Side-chain changes in a nanobody directed at the RimM PRC barrel domain

Target, the PRC barrel domain of ribosome maturation factor RimM from Lacticaseibacillus paracasei: EGSYYYKDIIGLTVIDEQGQTLGKVNEILSPGPNDVWVIPRSGKSDILLPFLKSVVQSIDLDQKVAHVIVPEGL

Starting binder, a nanobody (VHH): QLQLQESGPGLVKPSETLSLTCTVSGGPVISSTYLWGWIRQPPGKGLEWIGDILYADTTFYNPSLENRVTISVDTSKNQFSLKLSSVTAADTAVYYCARRRYVGRGKLGIDVRGQGTLVTVSS

Modelled complex:
């Protein structure tokens, strides 16, 4: 129950710690033990977020939202 | 214009640690868009991926090297580094630092690459 299928993650709206919508998860990369979420943005560079507890704070599958902390923002 | 430049000793003794630094000019080394990586090419052979780092703390290593590899970031100098421990002659190669990005279809590509530096492991 603590696991998520890729199909459930693709399409989630990603919201940062300031309440800003970053975009939606378009793809999941697996370059190593941690998955990386790809979040394209219109007219801006893609955002890459590692799937770590320090980054992904919550996932609400009913509302299709993930709340994150972007590590660069520190 | 983003530029990458490798630096470090060109000769390393067997069993010692190979240490290289990549200086990033024209953009910050902390990025939500790019990974920073090391690749190498042994003489007469193809390119071998060593590893990448994302956000200064999330590393991805080639499984064949992971026991000997450390990649780190120094944000105050806008640099990232490679340490490869317990080297042998098989580690002789041209080493490149690179900026990597998502290129679609589940793949990471090389966006910018340094010119490369030869490291020879020899007594």
């Amino acid at each position: 129950e603590g696991s998520y299928y890729y199909k459930d993650i693709i399409g989630l709206t990603v919201i940062d710690e300031q309440g800003q919508t970053l975009g939606k998860v378009n793809e999941i990369l697996s370059p190593g033990p941690n998955d990386v979420w790809v979040i394209p943005r219109s007219g801006k560079s893609d955002i890459l977020l590692p799937f770590l507890k320090s980054v992904v704070q919550s996932i609400d599958l009913d509302q299709k939202v993930a709340h994150v902390i972007v590590p660069e923002g520190l | 214009q983003l530029q990458l430049q490798e630096s470090g000793p060109g000769l390393v003794k067997p069993s010692e640690t190979l240490s290289l630094t990549c200086t990033v000019s024209g953009g910050p080394v902390i990025s939500s868009t790019y990974l920073w990586g090391w690749i190498r090419q042994p003489p007469g052979k193809g390119l071998e991926w060593i590893g990448d780092i994302l956000y200064a703390d999330t590393t991805f290593y080639n499984p064949s090297l992971e026991n000997r590899v450390t990649i780190s970031v120094d944000t105050s100098k806008n640099q990232f580094s490679l340490k490869l421990s317990s080297v042998t002659a098989a580690d002789t190669a041209v080493y490149y630092c690179a900026r990597r990005r998502y290129v679609g279809r589940g793949k990471l590509g090389i966006d910018v690459r340094g010119q490369g530096t030869l490291v020879t492991v020899s007594s």

Residues are numbered sequentially along each chain, not by an antibody scheme. The site centred on a target strand running from Ile47 to Pro50. The binder's CDR1 loop formed a backbone hydrogen bond with target Leu48, CDR2 covered a largely nonpolar surface including target Val36, Pro50 and Pro71, and CDR3 met target Glu27, Leu29 and Val38.

All structures and binding effects were predicted by computation, and none was measured. Each mutant was made from, and compared with, the best design so far, called the template.

Mutant 1. Changing binder Ser32 to Asn, Gly106 to Trp and Leu108 to Phe weakened predicted binding. In the template, the backbones of Ser32 and Gly106 hydrogen-bonded to target Leu48 and Glu27, respectively, and Leu108 rested against target Leu29. The mutant could not be placed reliably on the target, so contacts offered no explanation, and the starting design remained the template.

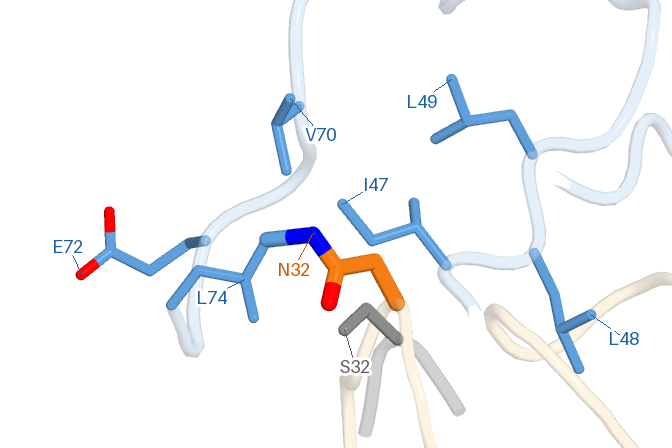
Binder Ser32 to Asn, with the old side chain in gray, the new one in orange and target residues, including Ile47, Leu48 and Leu74, in blue. Dashes in these pictures mark polar contacts in a single prediction; a bond that most other predictions lack is treated as absent in the text.

Mutant 2. With binder Ser32 changed to Met, Tyr55 to Phe and Thr58 to Tyr, the nanobody was predicted to bind more tightly. Met32 kept the backbone bond and reached the aliphatic side chains of target Ile47, Val70 and Leu74. Phe55 gave up a hydrogen bond to target Leu48 but gained contact with target Leu49 and Val55. Where Thr58 had met only target Pro50, Tyr58 also covered Pro33, Asn34 and Val36 and hydrogen-bonded to the target backbone at Gly32 and Asn34. Greater burial of nonpolar surface probably helped, although no single change could be credited. This mutant became the template.

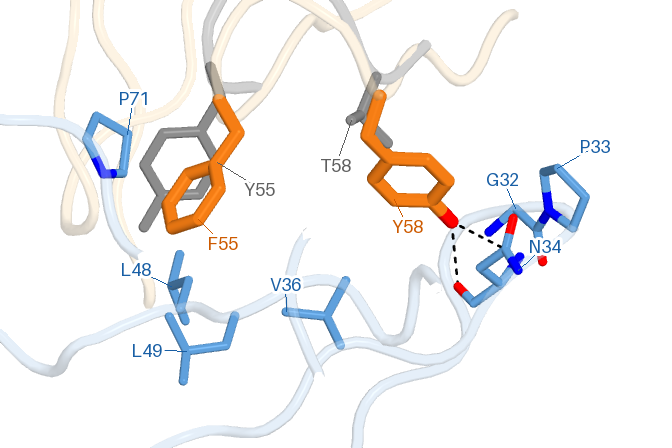
Binder Tyr55 to Phe and Thr58 to Tyr, with target Gly32, Pro33, Asn34, Leu49 and Pro71.

Mutant 3. The modelled interaction got weaker when binder Ser31 was changed to Thr, Met32 to Leu and Phe55 to Tyr. Leu32 retained the methionine's contacts, and Thr31 lost only a marginal one with target Leu74. Tyr55, however, no longer reached target Leu49 or Val55, suggesting that a hydroxyl suited this nonpolar patch poorly. Binder Tyr58 also lost its hold on target Gly32 and Pro33.

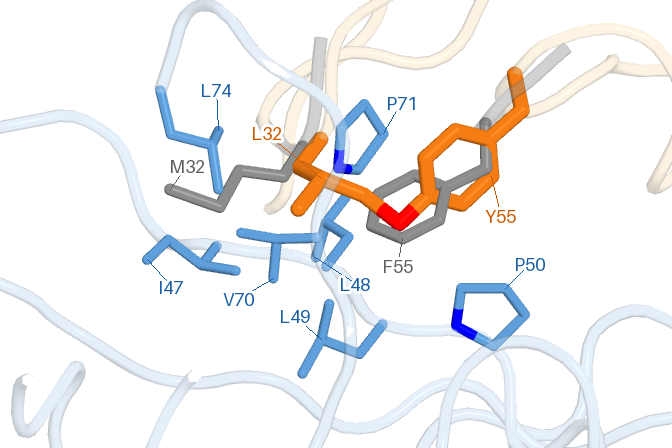
Binder Met32 to Leu and Phe55 to Tyr, near target Ile47, Leu49, Pro50 and Pro71.

Mutant 4. On its own, binder Tyr102 to Asn was predicted to be strongly deleterious. The tyrosine had hydrogen-bonded to target Glu27 while lying across Glu27, Leu29, Val38, Asp46 and Leu48. Asn102 bonded to both acidic residues, but its packing shrank to target Leu29 and Val38. Added polar bonding apparently could not replace the broad face of the ring.

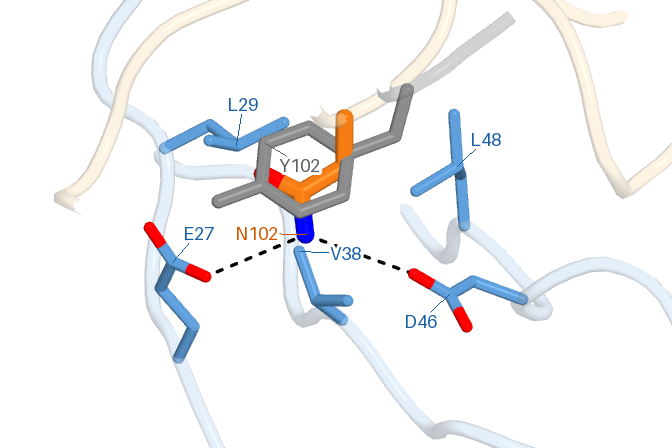
Binder Tyr102 to Asn, with target Glu27, Leu29, Val38, Asp46 and Leu48.

Mutant 5. Binder Thr33 to Asp, Tyr102 to Val and Leu108 to Phe were together expected to reduce affinity. Asp33 exchanged contact with target Ile47 for a salt bridge to Arg41 and a hydrogen bond to Ser45, and Phe108 spread over target Leu29, Pro31 and Leu48. Val102 touched only target Val38, and the loss of the tyrosine's ring and hydroxyl may have outweighed those gains.

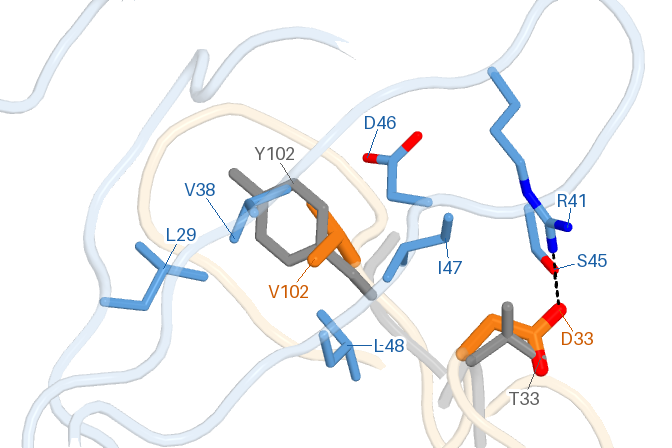
Binder Thr33 to Asp and Tyr102 to Val, beside target Val38, Arg41, Ser45 and Ile47.

Mutant 6. After binder Ile30 was changed to Leu, Met32 to Leu and Tyr102 to Thr, predicted binding was much weaker. No dependable model of the complex emerged, so the fate of contacts such as that of Ile30 with target Pro71 was unknown. Removal of Tyr102 was a plausible contributor, given mutant 4.

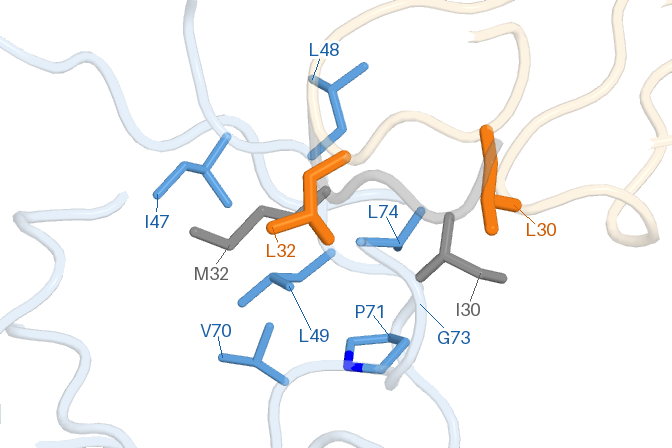
Binder Met32 to Leu and Ile30 to Leu, with target Ile47, Val70, Pro71 and Leu74.

Mutant 7. A binder carrying Met32 to Ile, Tyr34 to Gly and Tyr58 to Val was predicted to bind far more weakly. Ile32 still occupied the patch around target Ile47, but Val58 lost the hydrogen bonds to the target backbone and the contacts with target Pro33 and Val36. Binder Tyr34 had only grazed target Ser45, although glycine there might also have made CDR1 more flexible.

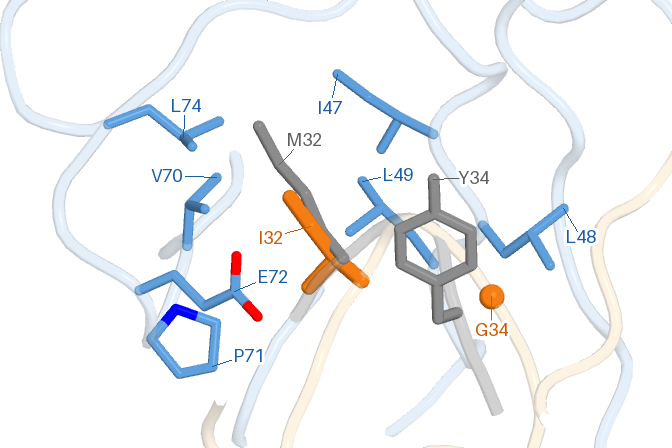
Binder Met32 to Ile and Tyr34 to Gly, with target Ile47, Leu49, Val70 and Glu72.

Mutant 8. The single change of binder Thr59 to Ala was predicted to be beneficial. The threonine had made a faint contact with target Pro33, the alanine made no lasting one, and neighbouring Tyr58 lost its hydrogen bond to target Gly32. The contacts therefore did not explain the gain. Ala59 was carried into the template.

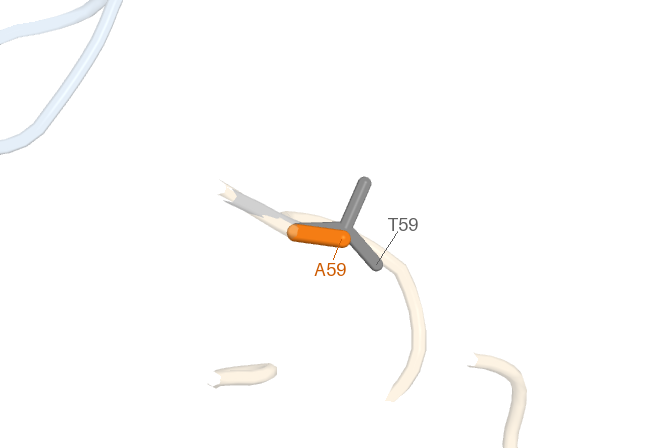
Binder Thr59 to Ala, with no target residue near enough to be drawn.

Mutant 9. Changing binder Leu54 to Asn, Phe55 to Leu and Phe60 to Tyr made the modelled interaction much weaker. In the template, Leu54 and Phe55 covered the nonpolar surface around target Pro50, and Phe60 met target Pro31. A polar amide and a smaller side chain at 54 and 55 may have covered that surface poorly, but the mutant's placement was too uncertain to tell.

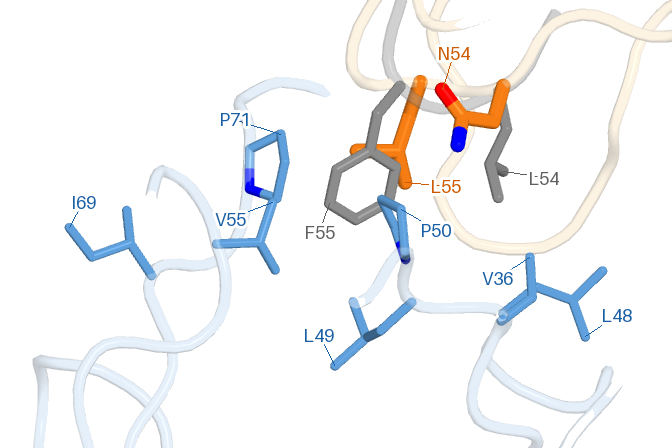
Binder Phe55 to Leu and Leu54 to Asn, near target Val36, Leu48, Pro50 and Val55.

Mutant 10. Binder Pro28 to Ala was predicted to be roughly neutral. Neither residue made a persistent contact with the target from this CDR1 position, and the template kept its proline.

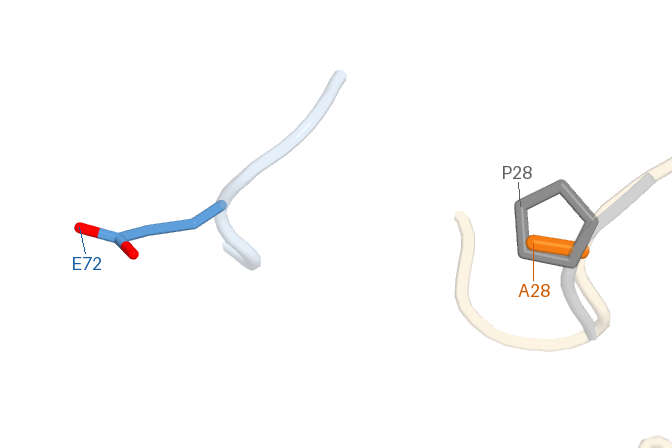
Binder Pro28 to Ala, with target Glu72.

Mutant 11. Returning binder Met32 to Ser, Phe55 to Tyr and Tyr58 to Thr was expected to reduce affinity sharply. Hydrogen bonds from binder Tyr55 and Thr33 to the target backbone reappeared. However, position 32 lost target Ile47 and Val70, position 55 lost target Leu49 and Val55, and position 58 kept only target Pro50. This reversal of mutant 2 again suggested that broad packing was worth more than the restored bonds.

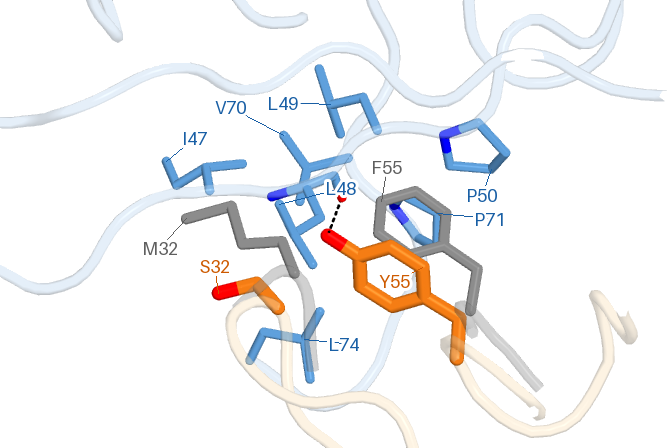
Binder Phe55 to Tyr and Met32 to Ser, with target Ile47, Leu48, Leu49 and Val70.

Mutant 12. With binder Leu54 changed to Trp, predicted binding was far weaker. Leucine had fitted against target Val36, Leu48 and Pro50, whereas tryptophan lost Val36 and gained no new partner. The indole was probably too bulky for this central position.

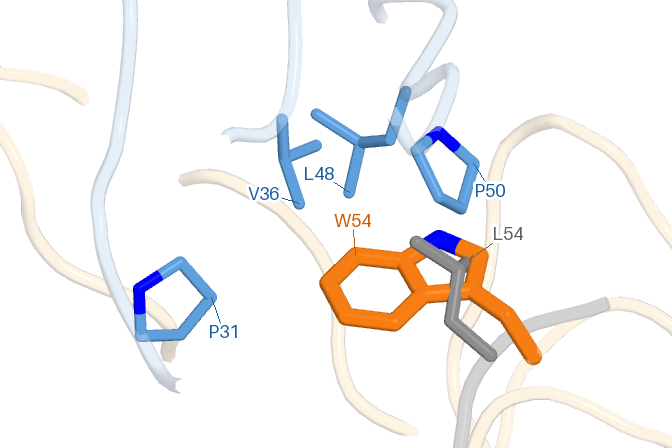
Binder Leu54 to Trp, among target Pro31, Val36, Leu48 and Pro50.

Mutant 13. The combination of binder Tyr34 to His, Asp57 to Glu and Leu108 to Phe was expected to enhance affinity. Asp57 had scarcely reached target Leu52 and Ser54; glutamate, longer by a methylene, lay against the first and hydrogen-bonded to the second. Phe108 firmed up a marginal contact with target Leu29, while His34 stayed peripheral, near target Ser45. Better reach at 57 and 108 was a likely cause, though neither was isolated. All three changes entered the template.

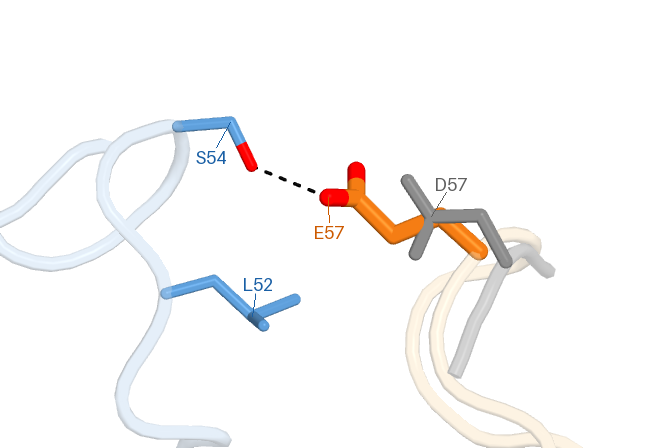
Binder Asp57 to Glu, beside target Leu52 and Ser54.

Mutant 14. Binder Ile30 to Leu, Leu35 to Phe and Tyr58 to Trp were jointly predicted to be highly deleterious. Phe35 gained contact with target Leu48, but Leu30 held target Pro71 only loosely. Trp58 reached target Leu52 while losing Pro33 and the backbone hydrogen bonds, and binder Glu57 lost target Leu52 and Ser54. The larger ring may have displaced its neighbour.

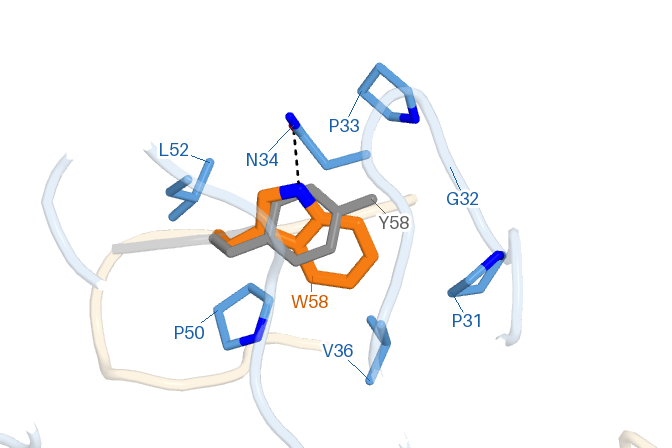
Binder Tyr58 to Trp, with target Gly32, Pro33, Asn34, Pro50 and Leu52.

Mutant 15. When binder Met32 was changed to Leu, Tyr102 to Arg and Phe108 to Pro, the modelled interaction got much weaker. No trustworthy binding geometry was obtained. Both aromatic rings that had rested on target Leu29 were gone, and any attraction between arginine and target Glu27 apparently did not compensate.

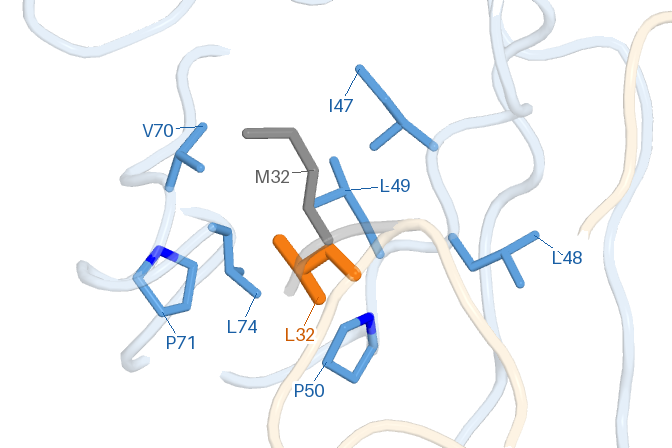
Binder Met32 to Leu, near target Ile47, Val70, Pro71 and Leu74.

Mutant 16. Changing binder Ile30 to Pro, Phe60 to Thr and Gly106 to Lys gave a nanobody predicted to bind more weakly. Pro30 preserved the contact with target Pro71, and Lys106 settled against target Leu29. Thr60 only brushed target Pro31, so the lost aromatic contact may have been responsible, even though binder Tyr58 now reached that proline.

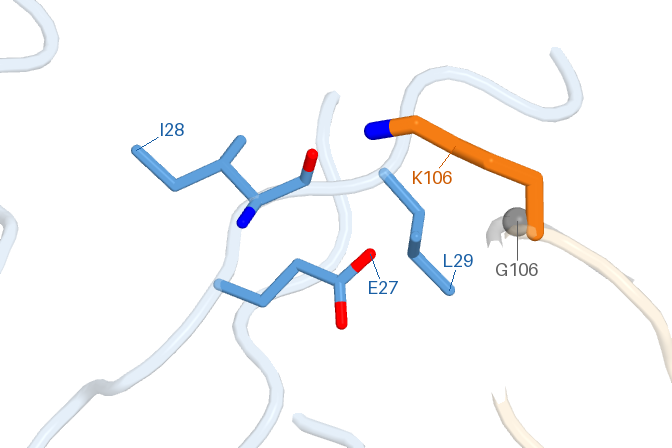
Binder Gly106 to Lys, with target Glu27, Ile28 and Leu29.

The best design was mutant 13, which was predicted to bind far more tightly than the starting nanobody and had a confidently modelled interface. It carried Ser32 to Met, Tyr34 to His, Tyr55 to Phe, Asp57 to Glu, Thr58 to Tyr, Thr59 to Ala and Leu108 to Phe.

Final sequence: QLQLQESGPGLVKPSETLSLTCTVSGGPVISMTHLWGWIRQPPGKGLEWIGDILFAEYAFYNPSLENRVTISVDTSKNQFSLKLSSVTAADTAVYYCARRRYVGRGKFGIDVRGQGTLVTVSS

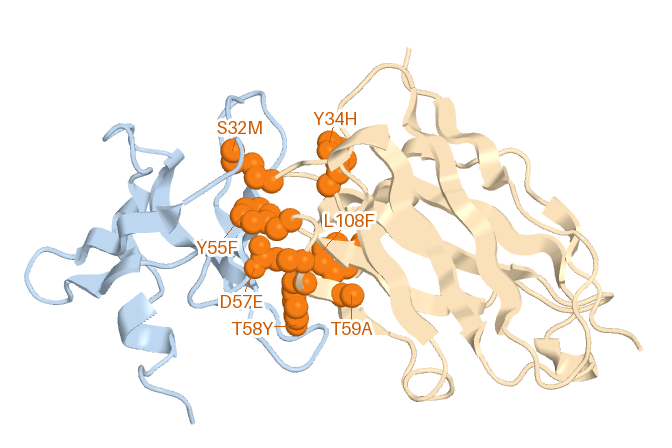
The final complex, with the target in pale blue, the binder in pale orange and side chains that differ from the start as orange spheres.

Overall, the predictions favored broad nonpolar coverage of the target around Ile47 to Pro50, with a backbone hydrogen bond from binder position 32 to target Leu48. The preferred binder had a long hydrophobic side chain such as Met at 32, a medium-sized aliphatic one such as Leu at 54, and a ring without a hydroxyl, Phe, at 55. Tyrosine was favored at 58 and 102, where it combined packing with hydrogen bonds to the target's Gly32 to Asn34 loop and to Glu27, respectively. At the rim, the predictions favored binder Ala59 and, on the evidence of combined changes only, Glu57, Phe60 and Phe108.

The clearest changes to avoid were enlarging binder Leu54 to Trp and giving up Tyr102. Mutants that replaced Tyr58 with either a smaller or a larger residue were also disfavored, and new hydrogen bonds or a salt bridge did not rescue predicted binding when aromatic packing was lost.